User: Which surface of YhbY, a ribosome assembly RNA-binding protein from Betaproteobacteria, does this nanobody cover?

Target: MKITLSPIERQALKARAHPLSPLVIIGDNGLSASVIREIDRTLKAHELIKIRANTDDREQRIAWMAELCDALAAAPVQQIGKTLVIWRENPEKVKERAKAARPPQKPRERRLTKHQEEMRATGQMKAKAQTKPRSKAR

Starting nanobody: DVQLQASGGGSVQAGGSLRLSCVASQNLSSDVLMGWYRQVPGSQRERVALIADDLIFYAGSVEGRFTISRDNAKNSIYLQMNNLKPEDSAVYYCRANTKKDYWGQGTQVTVSS

Expert: It covers the target's loop from D28 to S32, the helical stretch from A33 to R37, and a helical face from Q60 to A71. Numbering is sequential along each chain, with no antibody scheme. All structures and binding effects here are computed, so treat them as plausible guesses rather than measurements.

User: Consider the binder mutation L33->P. Does it raise, lower, or preserve predicted binding?

Expert: It lowers it sharply. In CDR1, L33 rests against target L31 and E67. Proline shortens that hydrophobic side chain and constrains the backbone, which may be why no reliable complex emerges.

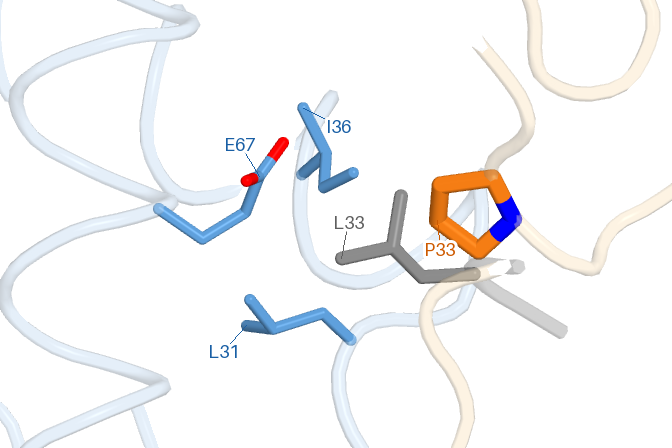
L33->P near target L31, I36 and E67, with the old side chain gray, the new one orange and target residues blue. Only one of the repeated predictions is pictured each time, with dashes for its possible hydrogen bonds; the text counts only contacts that most of the models share.

User: True or false: with N97->K, the binder is predicted to bind less well than the running best.

Expert: True, far less well. N97 in CDR3 hydrogen-bonds to target W64 and E67. Lysine might seem to suit the acidic E67, but it is probably too long here, and its placement is uncertain.

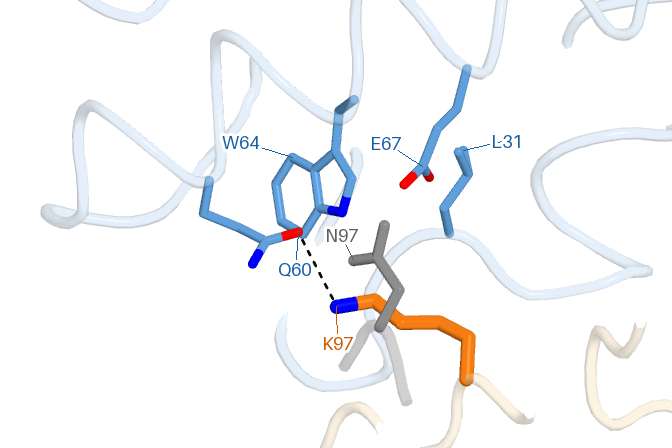
N97->K near target Q60, W64 and E67.

User: What happens to binding if we go with D53->W/K99->S?

Expert: Predicted binding gets much weaker, with no clear docking. D53 in CDR2 forms a salt bridge with target R37, as K99 in CDR3 does with target D28. Neither replacement is charged, and either loss could be responsible.

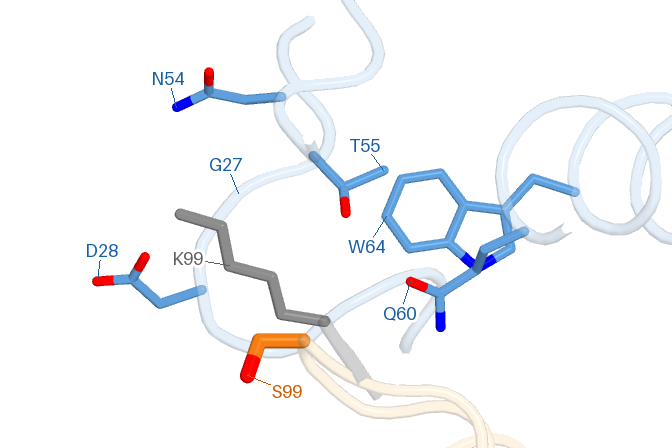
K99->S near target D28 and Q60, laid onto the earlier design's pose.

User: Describe the change in predicted affinity from D31->T/F57->G.

Expert: It falls steeply, and the arrangement becomes uncertain. D31 in CDR1 hydrogen-bonds to target A33 and S34, while F57 in CDR2 lies against target D70. Threonine drops a charge and glycine a whole ring, and their effects cannot be separated.

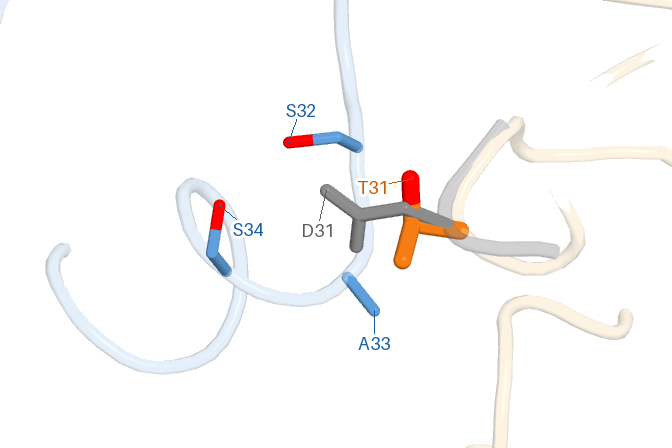
D31->T near target S32, A33 and S34.

User: Would A52->V/K99->G be a step backward?

Expert: Yes, predicted binding worsens greatly, leaving no trustworthy complex. Valine may crowd the spot where A52 in CDR2 meets target A33, while glycine gives up the salt bridge from K99 to target D28.

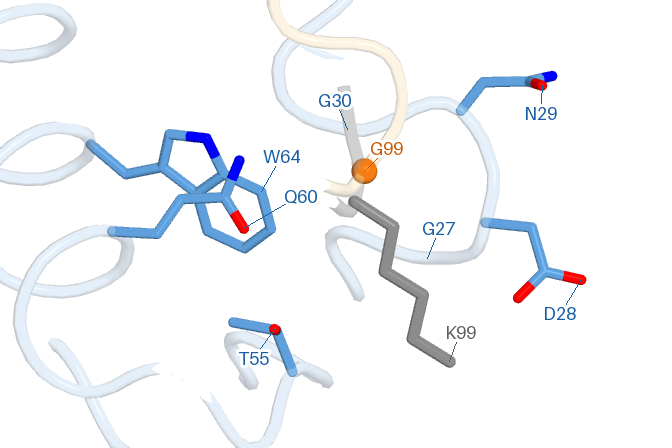
K99->G near target D28, N29 and Q60, laid onto the earlier design's pose.

User: Briefly, what is the expected effect of N97->T/K99->Y?

Expert: It is expected to diminish binding greatly. Threonine may not reproduce the hydrogen bonds from N97 to target W64 and E67, and tyrosine offers target D28 no positive charge. The new contacts cannot be placed reliably.

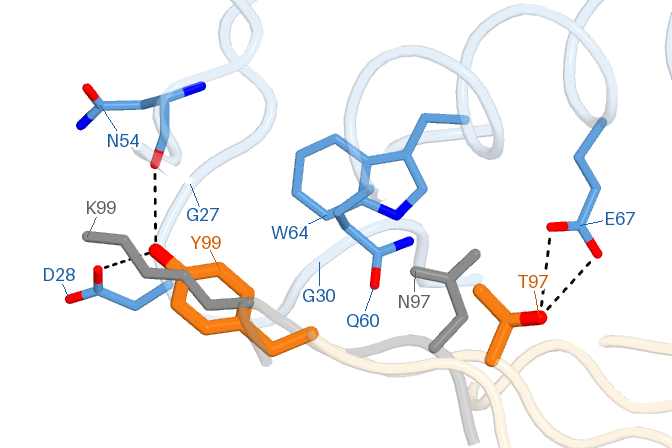
N97->T/K99->Y near target D28, Q60, W64 and E67.

User: Consider L50->I. Does predicted binding rise, fall, or hold?

Expert: It rises, making this the running best. In CDR2, L50 lies against target E67, whereas isoleucine only grazes target A71. The hydrogen bonds from N97 to target E67 and from the T98 backbone to target Q60 also disappear, so the contacts do not explain the gain.

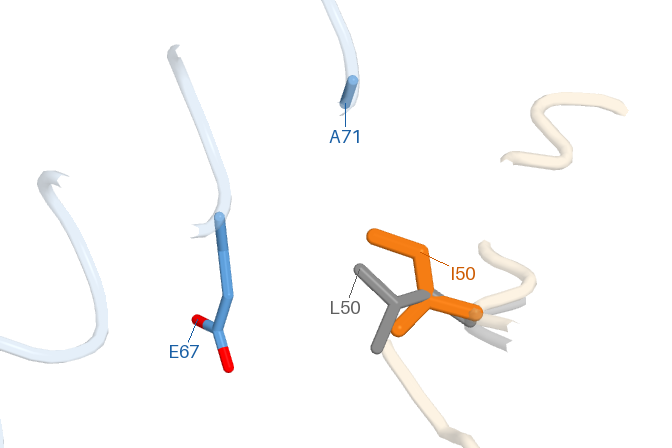
L50->I near target E67 and A71.

User: True or false: adding L55->S/F57->Y weakens predicted binding.

Expert: True, severely, and no convincing fit remains. L55 in CDR2 covers target A33 and I36, a hydrophobic patch that serine probably suits poorly. Tyrosine adds a hydroxyl where F57 meets target D70 and A71, which could also contribute.

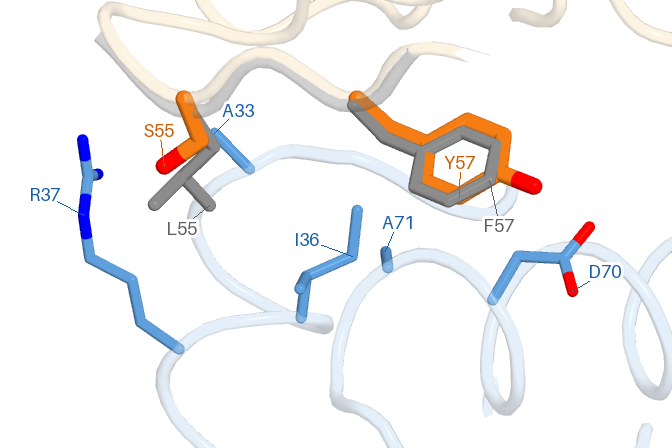
L55->S/F57->Y near target A33, I36, D70 and A71, laid onto the earlier design's pose.

User: What happens if we go with R95->Y?

Expert: Predicted binding gets far weaker, and the binder finds no definite position. R95 in CDR3 forms a salt bridge with target E67, which tyrosine cannot do. As the only mutation this round, it suggests that the charge pair matters.

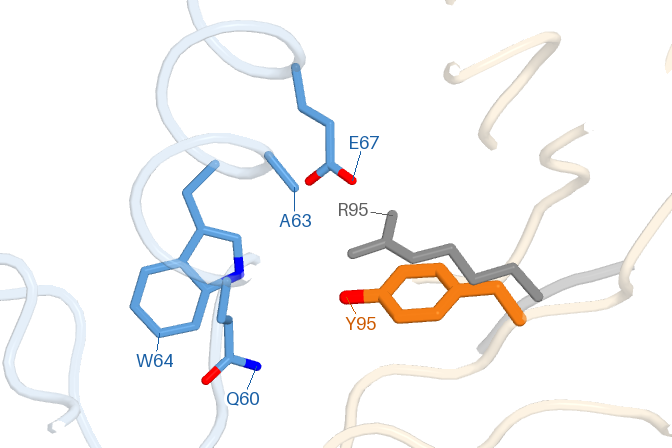
R95->Y near target Q60, W64 and E67.

User: How does predicted affinity change with N97->T alone?

Expert: It drops sharply, without a dependable complex. In the running best, N97 hydrogen-bonds to target W64 and the backbone of target L31. Threonine is also polar, so its branching next to the backbone may be the difficulty.

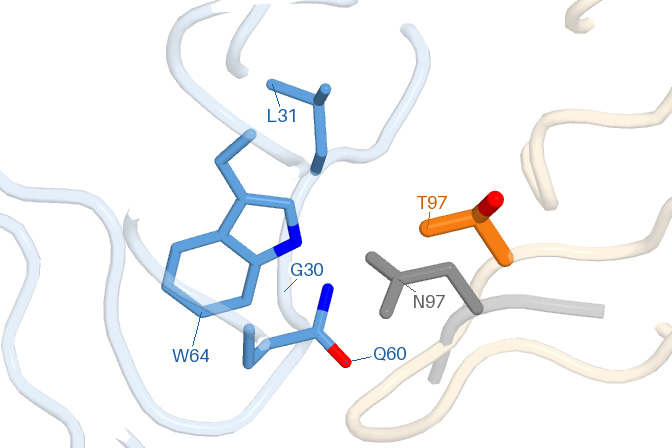
N97->T near target G30, L31 and W64.

User: Would L55->N/K100->S set the binder back?

Expert: Yes, a long way in the prediction, and the docking is unresolved. K100 in CDR3 only brushes target Q60, while L55 covers target A33 and I36. A polar group on that hydrophobic patch is the likelier cause, though it is not isolated.

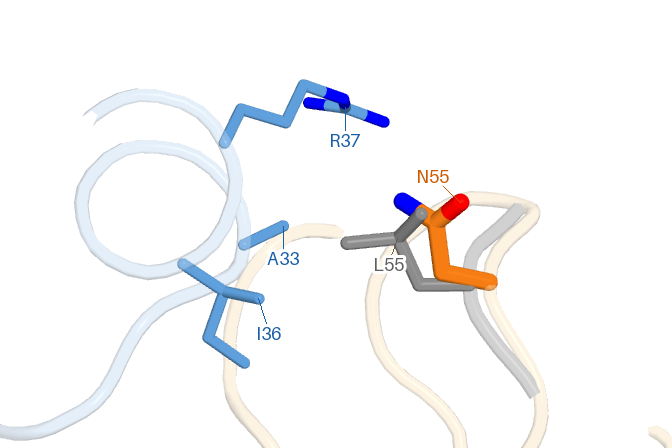
L55->N near target A33, I36 and R37, laid onto the earlier design's pose.

User: In short, what should I expect from F57->Q/D101->N?

Expert: It is expected to diminish binding. F57 lies against target D70 and A71, whereas glutamine keeps only A71, hydrogen-bonding to its backbone. Position 101 in CDR3 stays in light contact with target Q60. Among other shifts, R95 gains a hydrogen bond to target Q60, but framework R47 loses its packing with target E67, and L55 with target A33. The new hydrogen bonds apparently do not repay the lost packing.

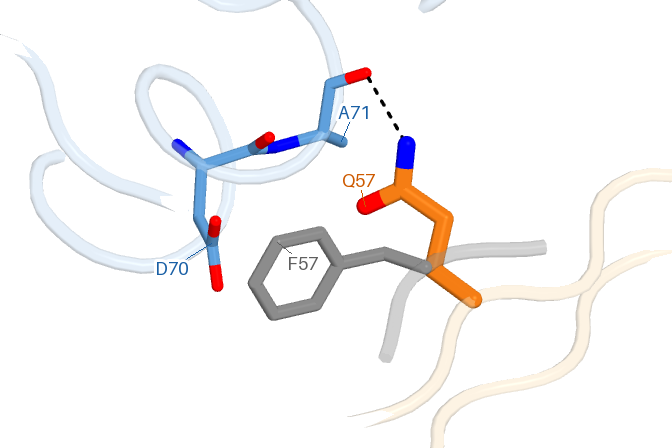
F57->Q near target D70 and A71.

User: Consider L33->F/K99->H. Is predicted binding raised, lowered, or preserved?

Expert: It is lowered greatly, with no credible placement. Phenylalanine may be too bulky where L33 meets target L31. K99 now only skims target D28, N29 and Q60, but mostly neutral histidine could still cost some attraction to D28.

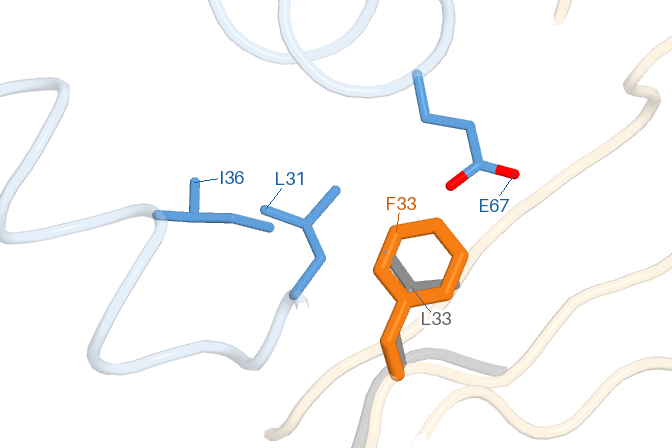
L33->F near target L31, I36 and E67.

User: True or false: with D31->T/K99->N, predicted binding falls below the running best.

Expert: True, far below, and the geometry is uncertain. D31 hydrogen-bonds to target S32, A33 and S34 at the start of a helix, where a negative charge is generally favorable. Threonine removes that charge, and asparagine removes the positive one near target D28. Either may matter.

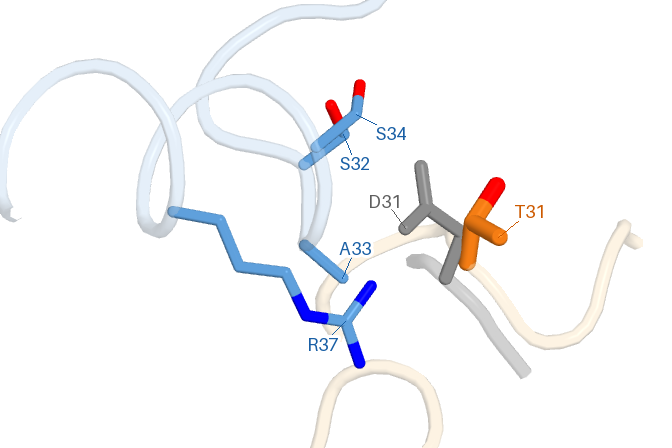
D31->T near target S32, A33, S34 and R37.

User: What happens to binding with A52->G/N97->E?

Expert: It is predicted to weaken drastically, with no settled complex. Glycine removes the methyl group touching target A33. Glutamate replaces the amide bonded to target L31 and W64 with a longer, negative group that target E67 may repel.

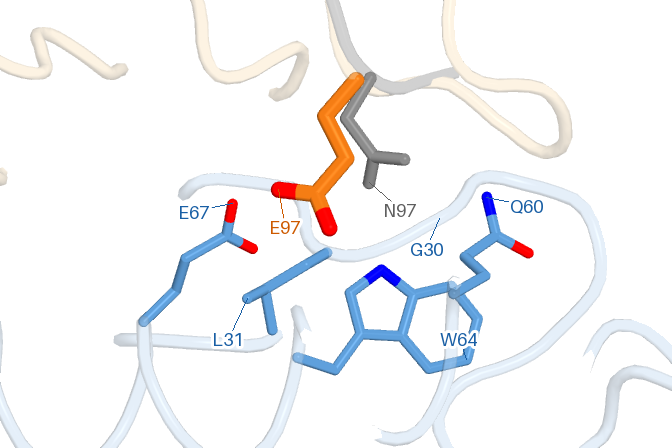
N97->E near target L31, W64 and E67, laid onto the earlier design's pose.

User: Describe what R95->P/N97->Y does to predicted affinity.

Expert: It plunges, and the binder cannot be placed with confidence. Proline removes the salt bridge to target E67 and may distort the base of CDR3. Tyrosine may overfill the space N97 occupies beside target L31 and W64.

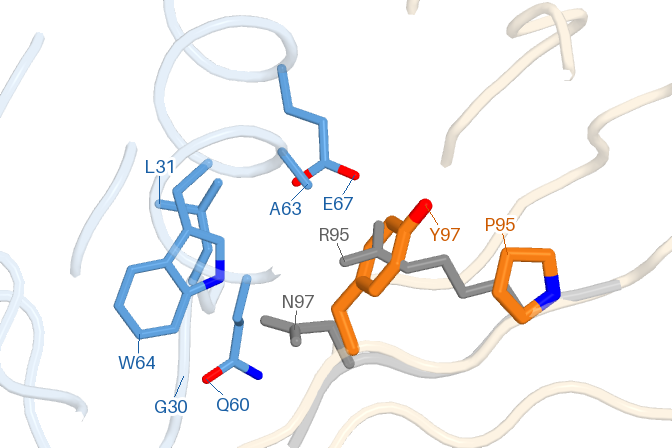
R95->P/N97->Y near target L31, W64 and E67, laid onto the earlier design's pose.

User: Would D31->E/D101->S be a step backward?

Expert: No, a predicted step forward, and both join L50->I in the running best. E31 loses aspartate's hydrogen bond to target S32 but still bonds to target A33 and S34, and it adds a salt bridge with target R37. S101, like D101, hardly meets target Q60. Elsewhere, L33 and I50 settle against target E67, and N97 trades its bond to target L31 for one to E67. Glutamate's longer reach plausibly helps, though neither mutation is tested alone.

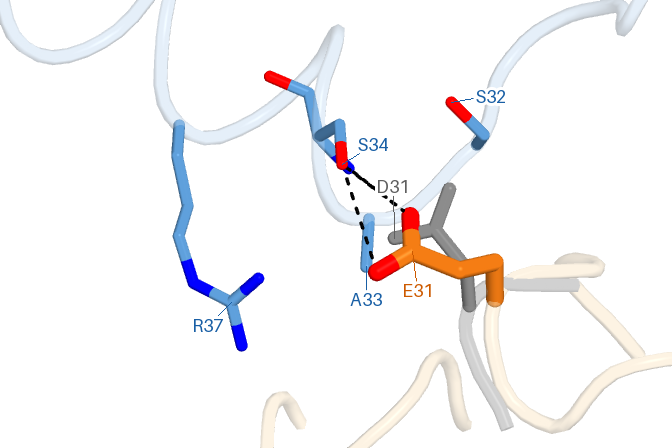
D31->E near target S32, A33, S34 and R37.

User: Briefly, what effect is expected from N97->S/K99->R?

Expert: It is expected to enhance binding, and both are kept. Serine retains the hydrogen bond to target W64 but loses the one to E67. Arginine still lies against target D28, without the salt bridge or the backbone bond to target Q60 that K99 makes in the preceding design. These losses do not explain the gain, and neither mutation can be credited alone.

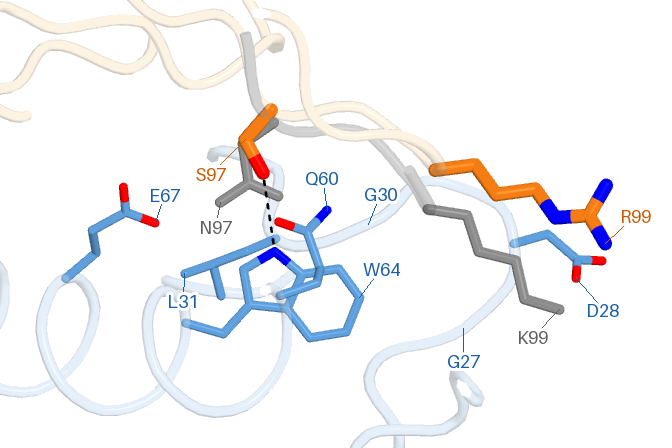
N97->S/K99->R near target D28, Q60, W64 and E67.

User: Which design is best overall, and what does this target want?

Expert: The best carries D31->E/L50->I/N97->S/K99->R/D101->S. It is predicted to bind far better than the start, with a confidently modelled interface.

Final nanobody: DVQLQASGGGSVQAGGSLRLSCVASQNLSSEVLMGWYRQVPGSQRERVAIIADDLIFYAGSVEGRFTISRDNAKNSIYLQMNNLKPEDSAVYYCRASTRKSYWGQGTQVTVSS

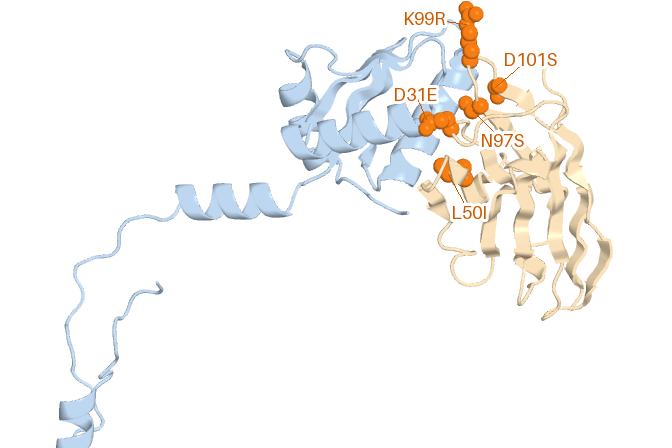
The whole final complex, with the target pale blue, the binder pale orange and side chains that differ from the start as orange spheres.

The predictions favor complementary charges. Binder E31, D53 and D54 pair with target R37, while R95 and R47 pair with target E67 and D70, and framework Y37 hydrogen-bonds to E67. They also favor well-fitted hydrophobic side chains on the binder: L33 against target L31, I50 against E67, A52 and L55 over the A33 and I36 patch, and F57 against D70. Beside target W64, position 97 seems to need a small polar residue without threonine's branching, such as serine or asparagine. Near target D28, position 99 seems to prefer a long, positive one.

They disfavor proline at 33, tyrosine at 95, and lysine or threonine at 97, each tested alone. Evidence from paired mutations is less certain, but it argues against polar residues at 55, resizing A52, replacing F57, and removing the charge at 31, 53 or 99.